# Engineering an antibody Fv against a glutaredoxin family protein

The target is a glutaredoxin family protein from a Thermoleophilia bacterium: MPESPLLTVYTAHNCSLCDDVREVLEPLAPELSLRVEWVHIDGDPELEARWREQIPVGVLEGRRVFKYRVNEHQLRLRIARLRGNP

The starting Fv, numbered sequentially along each chain, is: VH: EVQLVESGGGLVQPGKSLKLSCEASGFTFKDFAMHWVRQAPGRGLESVAYISDSGGRTKYADAVKGRFTVSRDNAKNLLFLQMNILKSEDTAMYYCARVDDDGDYWGQGTMVTVSS VL: DIQMTQSPSSLPASLGDRVTINCQASQDVLKDLNWYQQKPGKAPKLLIYYASNLADGVPSRFSGSGSGRDSSFTISSLESEDIGSYYCQQFFSLLLTFGPGTKLEIK

Computed backbone of the complex, before any changes:
């Protein structure tokens, strides 16, 4: 079986939508055996240019799967499909 | 601007091998999953392979499993498709593509013709 | 594998007509669905992404709607340059799946 799925979440300081996403993902990630990488874009010119207007944004192994808010049910479906689980 | 350029197509005999390349530019290639898609002359579009951003996860269409291998070199912004044991039904235009919920991009394709 | 179907398979229409193409998936694909136009000898051109978003440079007469298993694509007023084949495509699963296509022709 491939390694556990990796979700990269681009965030920034002083971002209430980012806090909302964190509240959803923190309990969900261990339940789904989902690795979550939190990337702060603050002060990085490339990340700022790429992501500032889209944060919080979730990228699941190279595919953007949410912007601004994360839907728990939809994320469960995407993780199950990525694993190949019926 | 996002650009994807396929190369390596040509005329080959059945049973032979061919390796396709796709050079990506205008985006951070290592951050995106990639796809190979083909279209036989006069036919519809058919997915061939998927590869995750790191290259750690791959998936293949049933018609090519065991014969084709997708890979990537993130340092060089290159996507590859190794095609072994080619059959006449593999004759198609082959496209590399980046697909996600923010839109997608396709190359112009490279033609592979498998004929005796 | 997620199977995609399209209806109709061939669509003769007159200039100015409203044209609708339907797409069905064998399982829930959320909004991970695109619509493409393809002219003979050309690569597919993205028209609609994420079920309903108009791609850059695409005329506003094109639109898409739907989610889950059922989606539709509409041309509000057919123009001569709209002739070609149209494909729906899901990207919910790792391996993409395309509809069989709809050939749009002028009567």
């Amino acid at each position: 079986m491939p390694e556990s799925p990796l979700l990269t979440v681009y965030t920034a300081h002083n971002c209430s939508l980012c806090d909302d996403v964190r509240e959803v993902l923190e309990p969900l990630a261990p339940e789904l055996s989902l690795r979550v990488e939190w990337v702060h874009i603050d002060g990085d010119p490339e990340l700022e240019a790429r992501w500032r207007e889209q944060i919080p944004v979730g990228v699941l192994e190279g595919r953007r799967v949410f912007k601004y808010r994360v839907n728990e049910h939809q994320l469960r479906l995407r993780i199950a499909r990525l694993r190949g689980n019926p | 601007e996002v650009q994807l350029v396929e190369s390596g197509g040509g005329l080959v005999q059945p049973g032979k091998s061919l390796k396709l390349s796709c050079e990506a530019s205008g985006f951070t290639f290592k951050d995106f999953a990639m796809h190979w898609v083909r279209q036989a002359p006069g036919r519809g579009l058919e997915s061939v392979a998927y590869i995750s951003d790191s290259g750690g996860r791959t998936k293949y269409a049933d018609a090519v499993k065991g014969r084709f291998t997708v890979s990537r070199d993130n340092a060089k912004n290159l996507l590859f498709l190794q095609m072994n044991i080619l059959k006449s039904e593999d004759t198609a235009m082959y496209y590399c593509a980046r697909v996600d919920d923010d839109g997608d991009y396709w190359g112009q394709g490279t033609m592979v013709t498998v004929s005796s | 594998d997620i199977q995609m179907t399209q209806s109709p398979s061939s669509l003769p229409a007159s200039l100015g007509d409203r044209v609708t193409i339907n797409c069905q998936a064998s399982q829930d694909v959320l909004k991970d669905l695109n619509w493409y136009q393809q002219k003979p000898g050309k690569a597919p051109k993205l028209l609609i992404y994420y079920a309903s978003n108009l791609a850059d440079g695409v005329p506003s007469r094109f639109s898409g709607s739907g989610s889950g298993r059922d989606s539709s694509f509409t041309i509000s007023s057919l123009e001569s340059e709209d002739i070609g084949s149209y494909y729906c495509q899901q990207f919910f699963s790792l391996l993409l799946t395309f509809g069989p296509g709809t050939k749009l022709e002028i009567k």

Every structure and effect on binding here is a computational prediction, not a measurement.

## Step 1. VH Arg57Val

VH Arg57, in CDR-H2, forms a salt bridge with target Glu61, hydrogen-bonds to the backbone of target Glu3, and rests against target Pro2 and Leu82. Valine yields a binder predicted to grip less firmly than the starting design, which remains the incumbent, or best design so far. The variant cannot be placed reliably, but a short, neutral side chain could not keep the salt bridge.

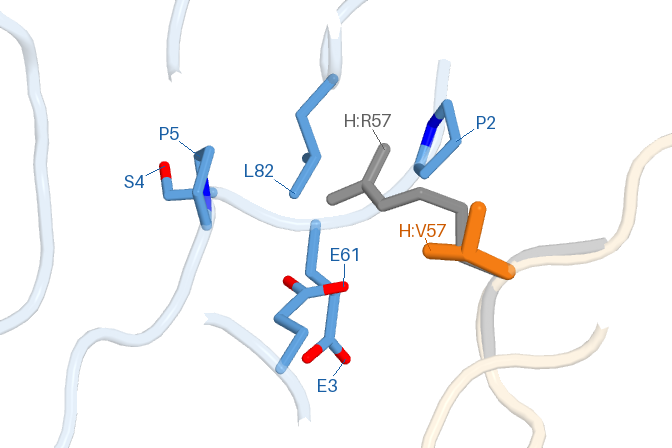
VH Arg57Val is overlaid on the incumbent's pose near target Pro2, Glu3, Glu61 and Leu82, with the old side chain gray, the new one orange and target residues blue. Dashes in these pictures mark polar contacts in a single prediction; only those that persist from model to model count as bonds in the text.

## Step 2. VH Arg57Leu

Leucine now replaces the same arginine, the partner of target Glu61. Predicted affinity declines relative to the incumbent, and no dependable pose emerges. Leucine reaches farther than valine, so hydrocarbon alone seems a poor substitute for arginine's charge and hydrogen bonding.

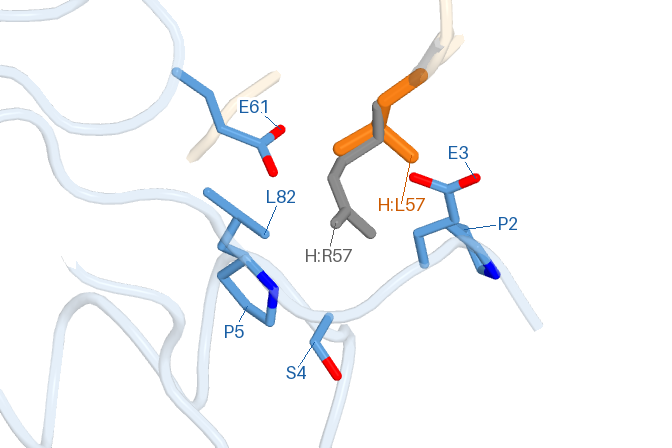
VH Arg57Leu is overlaid on the incumbent's pose beside target Pro2, Glu61 and Leu82.

## Step 3. VH Ser52Arg + VH Asp100Gly

VH Ser52, in CDR-H2, grazes target Glu61, while VH Asp100, in CDR-H3, lies against target Arg63. Modelled binding is impaired, and the incumbent stands. The new contacts are uncertain. Arginine may crowd its site, or glycine may loosen CDR-H3 while removing a useful negative charge.

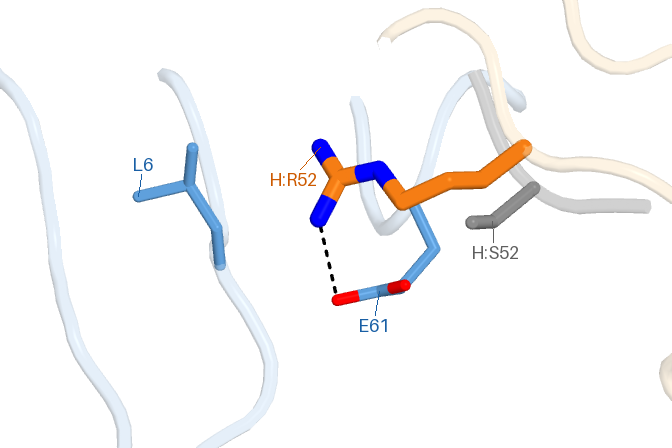
VH Ser52Arg is shown with target Leu6 and Glu61.

## Step 4. VL Asp32Glu + VL Phe92Tyr

VL Asp32, in CDR-L1, forms a salt bridge with target Arg78. VL Phe92, in CDR-L3, sits against target Leu77, Arg78 and Arg81. The pair appears detrimental to predicted binding and is dropped. Without a trustworthy pose, either replacement could be responsible: the longer acid may misalign the salt bridge, or the added hydroxyl may fit poorly near target Leu77.

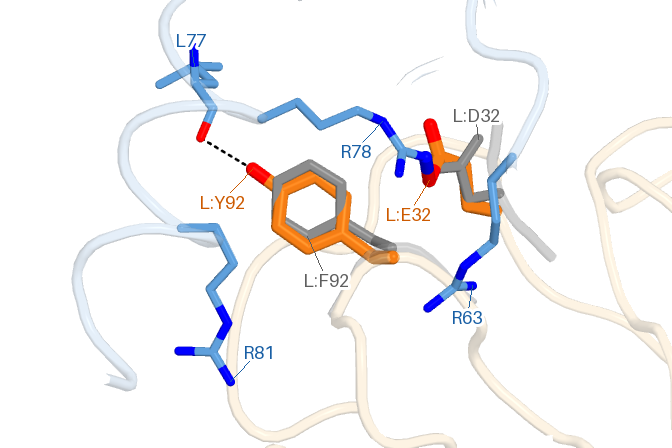
VL Asp32Glu + VL Phe92Tyr is shown with target Arg63, Leu77, Arg78 and Arg81.

## Step 5. VH Asp104Thr + VL Phe92Ile

VH Asp104, in CDR-H3, makes no lasting contact with the target, whereas VL Phe92 touches target Leu77, Arg78 and Arg81. The resulting binder is predicted to grip more firmly and becomes the incumbent.

VL Ile92 keeps the same neighbors, and VH Thr104 still has no consistent partner. Elsewhere, target Arg50 gains a salt bridge with VH Asp31 and contact with VH Phe32, and VH Tyr50 hydrogen-bonds to the backbone of target Glu61. VH Asp53 loses its hold on target Glu61, and VH Arg57 leaves target Leu82. The Fv may be settling differently, though neither replacement can be credited alone.

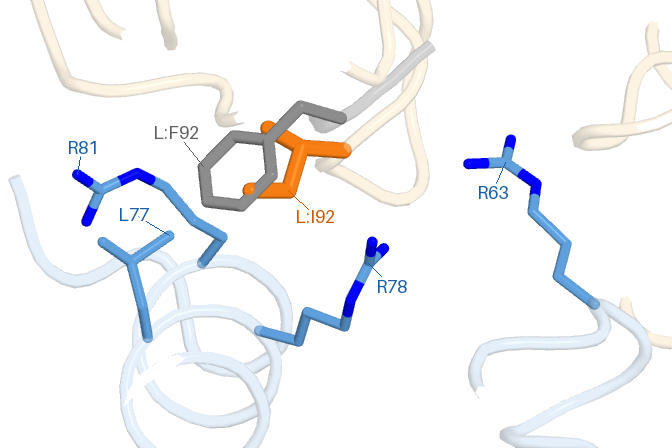
VL Phe92Ile is shown among target Arg63, Leu77, Arg78 and Arg81.

## Step 6. VH Val99Tyr + VL Leu30Gln

VH Val99, in CDR-H3, just brushes target Arg63. VL Leu30, in CDR-L1, lies along a target helix at Gln74, Leu77 and Arg78. Predicted affinity falls far below the incumbent's, and the pair is discarded. No reliable pose is available, but tyrosine may be too bulky, or polar glutamine may weaken nonpolar contact with the helix.

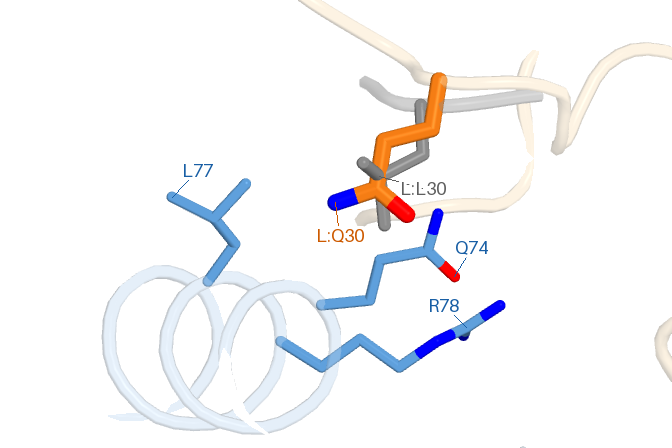
VL Leu30Gln is shown beside target Gln74, Leu77 and Arg78.

## Step 7. VL Phe91Ile

VL Phe91, in CDR-L3, hydrogen-bonds through its backbone to target Arg63. Computed binding is severely impaired, so phenylalanine stays. The variant's placement is uncertain, and a backbone contact does not explain a side-chain preference. The ring may support the loop shape that presents that backbone.

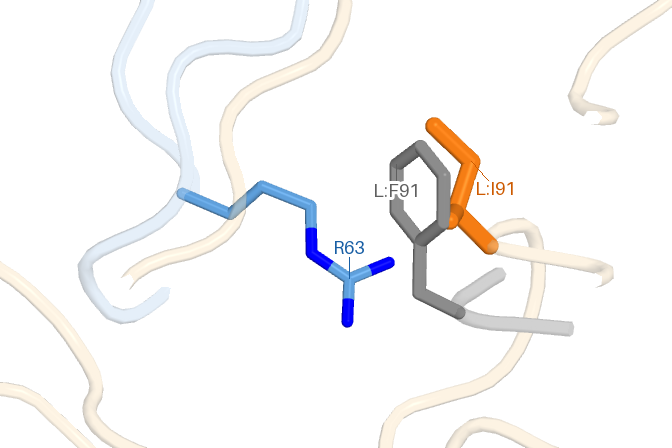
VL Phe91Ile is shown with target Arg63.

## Step 8. VL Asp32Tyr

VL Asp32, the salt-bridge partner of target Arg78, is now replaced alone. Tyrosine appears highly detrimental to predicted binding and is rejected. No convincing pose results. Lost charge pairing and added bulk are both plausible causes, and step 4 is compatible with a preference for the short acid.

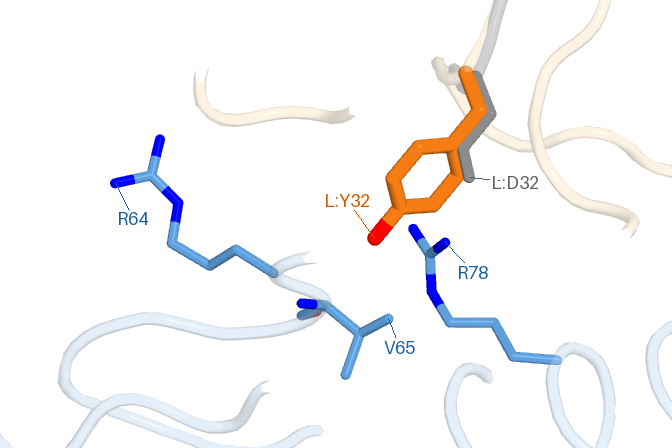
VL Asp32Tyr is overlaid on the incumbent's pose near target Arg64, Val65 and Arg78.

## Step 9. VL Leu30Tyr

VL Leu30 nestles against target Gln74, Leu77 and Arg78. Tyrosine yields a binder expected to hold less firmly than the incumbent, so leucine remains. The new contacts are unresolved. Taken with the glutamine in step 6, the result suggests that this helical patch suits a medium-sized aliphatic side chain.

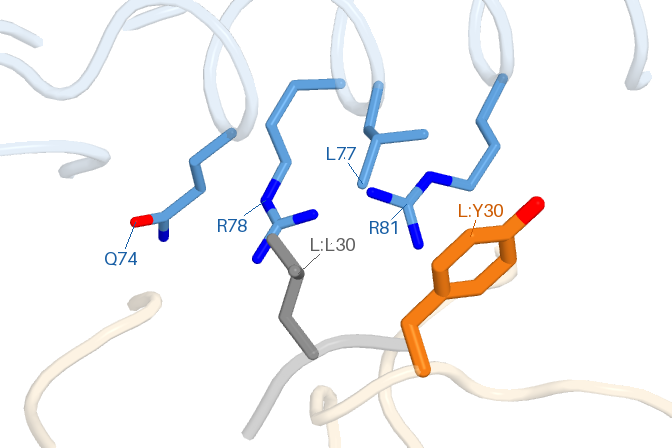
VL Leu30Tyr is shown with target Gln74, Leu77, Arg78 and Arg81.

## Step 10. VH Gly56Asp + VL Ser93Thr

VH Gly56, in CDR-H2, has no regular target partner. VL Ser93, in CDR-L3, makes a backbone hydrogen bond to target Arg63. Predicted affinity improves greatly, and both replacements enter the incumbent.

VL Thr93 keeps that bond and adds contact with target Arg81, plausibly through its extra methyl group. VH Asp56 lands near target Glu61, a meeting of like charges that would ordinarily be unfavorable. The contacts explain the gain only partly, and the two contributions cannot be separated.

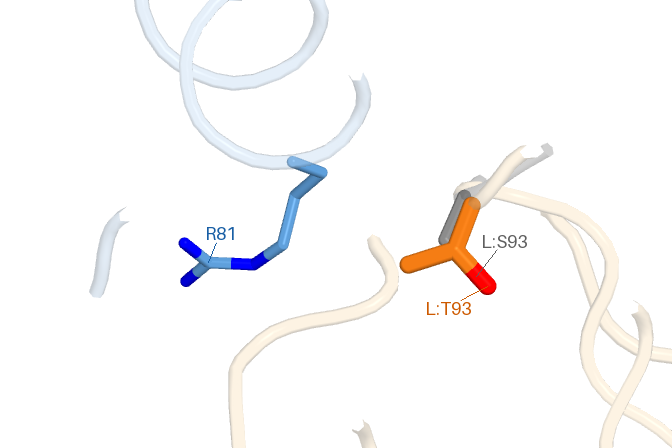
VL Ser93Thr is shown beside target Arg81.

## Step 11. VL Asp28Val

VL Asp28, in CDR-L1, touches target Leu77 and makes a backbone hydrogen bond to target Arg81. Modelled binding is strongly impaired, and aspartate is retained. Valine keeps both interactions, and VL Gln27 gains contact with target Pro86, so the contacts do not explain the loss. A negative charge may matter near this arginine-rich helix even without a salt bridge.

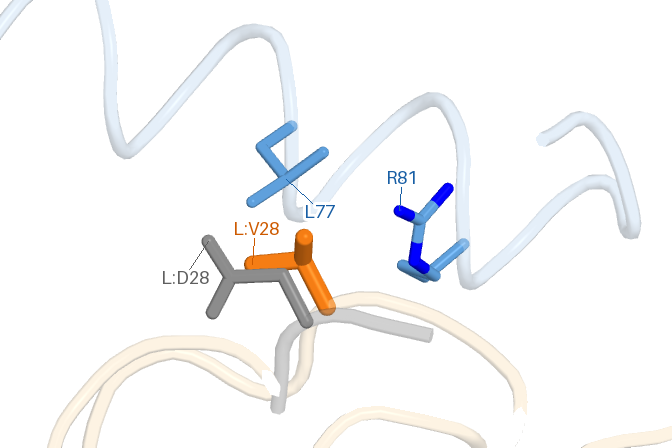
VL Asp28Val is shown with target Leu77 and Arg81.

## Step 12. VL Leu94Pro

VL Leu94, in CDR-L3, meets target Leu82 and makes a backbone hydrogen bond to target Arg63. Proline appears highly beneficial to predicted binding and joins the incumbent.

VL Pro94 keeps the nonpolar contact but loses the hydrogen bond. VH Asp53 regains its backbone bond and packing with target Glu61, and VH Arg57 returns to target Leu82. Hydrogen bonds from VH Tyr50 to target Glu61 and from VH Arg57 to target Ser4 disappear, as does the salt bridge between VH Asp102 and target Arg64. Proline restricts backbone rotation and may hold CDR-L3 in a shape that outweighs these losses.

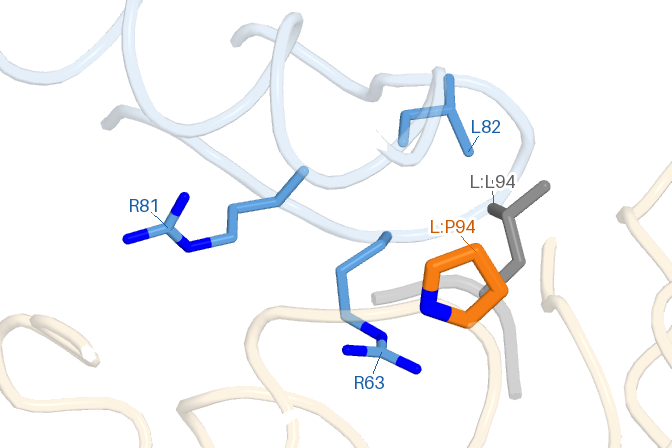
VL Leu94Pro is shown with target Arg63, Arg81 and Leu82.

## Step 13. VH Asp56Glu + VL Pro94Glu

VH Asp56 now rests against target Pro2, and VL Pro94 against target Leu82. Computed affinity drops sharply, leaving the incumbent unchanged. The variant has no well-defined pose. Glutamate at VL position 94 may relax the loop and put charge against a nonpolar surface, although the longer VH acid could also contribute.

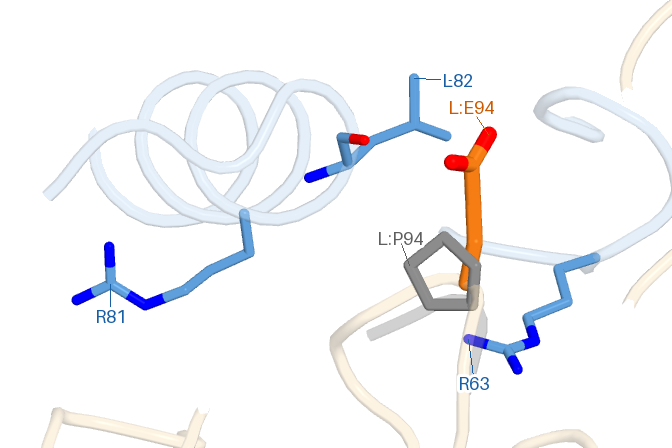
VL Pro94Glu is shown near target Arg63, Arg81 and Leu82.

## Step 14. VH Asp53Ser + VL Pro94Lys

VH Asp53, in CDR-H2, fits against target Glu61 and Gly62, hydrogen-bonding to the backbone of each. VL Pro94 contacts target Leu82. Predicted binding is badly impaired, and neither replacement is kept. The geometry is uncertain. Serine may hold the target loop poorly, while lysine, like glutamate before it, exchanges a rigid ring for a flexible, charged chain.

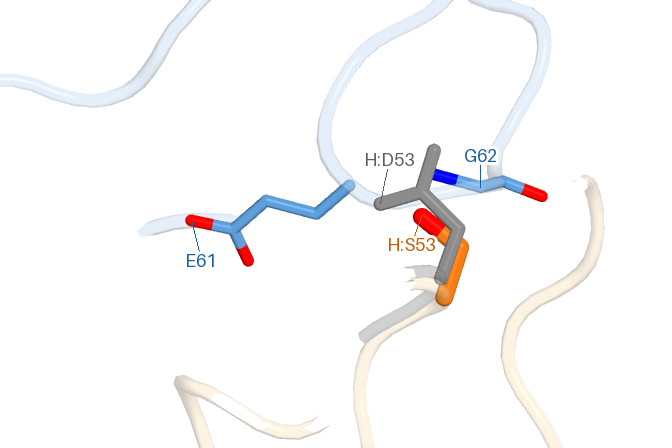
VH Asp53Ser is shown with target Glu61 and Gly62.

## Step 15. VH Arg57Tyr

In this incumbent, VH Arg57 pairs with target Glu61, touches target Met1 and Leu82, and hydrogen-bonds to the backbone of target Pro2. Tyrosine appears very detrimental to modelled binding, so arginine stays. No secure placement is found. Valine, leucine and tyrosine all lack the positive charge, which points to the salt bridge as a likely requirement.

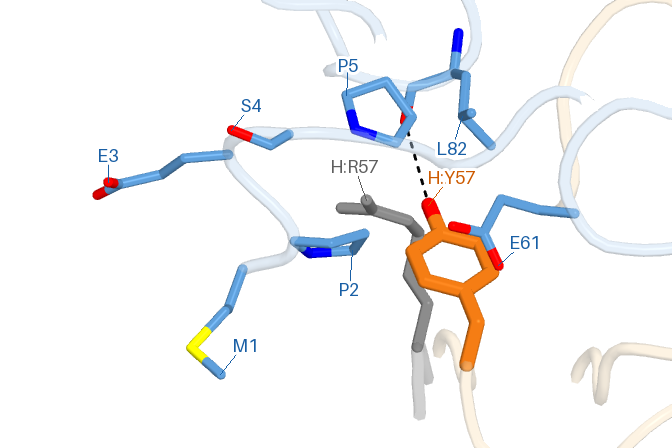
VH Arg57Tyr is shown among target Met1, Pro2, Glu61 and Leu82.

## Step 16. VH Thr28Ser + VL Tyr50Phe

VH Thr28, in CDR-H1, only skims target Arg50, as VL Tyr50, in CDR-L2, skims target Arg78. The pair yields a binder predicted to grip about as firmly as the incumbent, which is retained. VH Ser28 settles against target Arg50, while VL Phe50 stays marginal. These conservative replacements probably matter little because they lie at the rim of the interface.

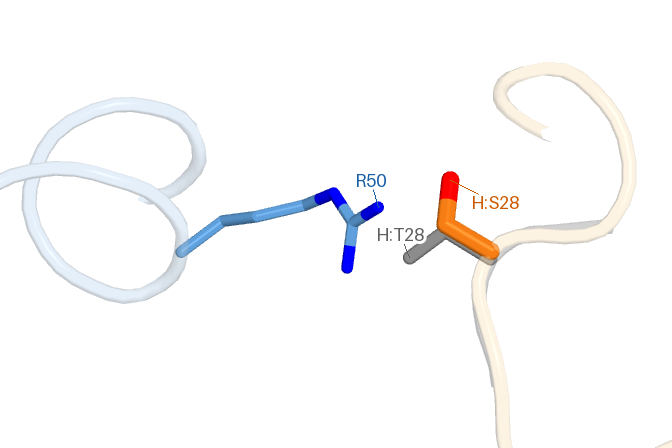
VH Thr28Ser is shown beside target Arg50.

## What the predictions favor

The best design comes from step 12 and carries VH Gly56Asp + VH Asp104Thr + VL Phe92Ile + VL Ser93Thr + VL Leu94Pro. Its interface is modelled with confidence, and its predicted binding is far better than that of the starting Fv.

Its sequence is: VH: EVQLVESGGGLVQPGKSLKLSCEASGFTFKDFAMHWVRQAPGRGLESVAYISDSGDRTKYADAVKGRFTVSRDNAKNLLFLQMNILKSEDTAMYYCARVDDDGTYWGQGTMVTVSS VL: DIQMTQSPSSLPASLGDRVTINCQASQDVLKDLNWYQQKPGKAPKLLIYYASNLADGVPSRFSGSGSGRDSSFTISSLESEDIGSYYCQQFITPLLTFGPGTKLEIK

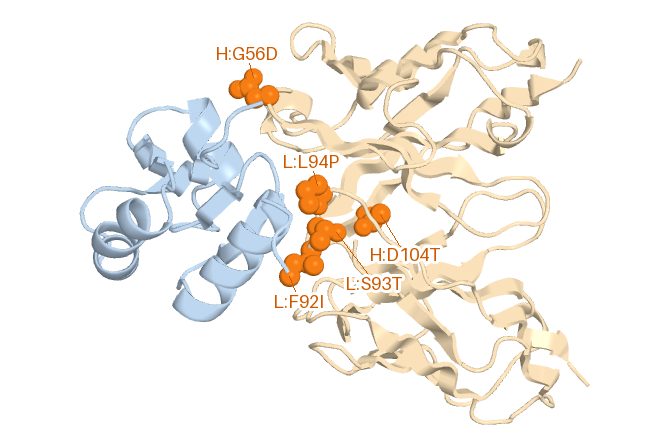
The final complex shows the target in pale blue and the binder in pale orange, with side chains that differ from the start as orange spheres.

On VH, the predictions favor polar recognition of the target's Glu61 to Arg64 segment. VH Arg57 supplies a long, positive side chain for target Glu61, VH Ala33 and Asp53 pair with the target backbone, and VH His35 hydrogen-bonds to target Arg63. Acids suit the surrounding arginines: VH Asp31 meets target Arg50, VH Asp100 and Asp101 meet target Arg63 and Arg64, and VL Asp32 meets target Arg78. Of these positions, only VH 57 and VL 32 are tested alone.

Along the target helix from Gln74 to Leu82, the predictions favor compact side chains with nonpolar surface: VL Leu30, Ile92, Thr93 and Pro94. The evidence for proline is direct, whereas isoleucine and threonine each arrive with a VH replacement. VL Asp28 and Phe91 are also worth keeping, although their contacts understate their predicted importance.

The models argue against uncharged replacements for VH Arg57, VL Asp28 or VL Asp32, against tyrosine at VL position 30 and, less certainly, against either charge at VL position 94.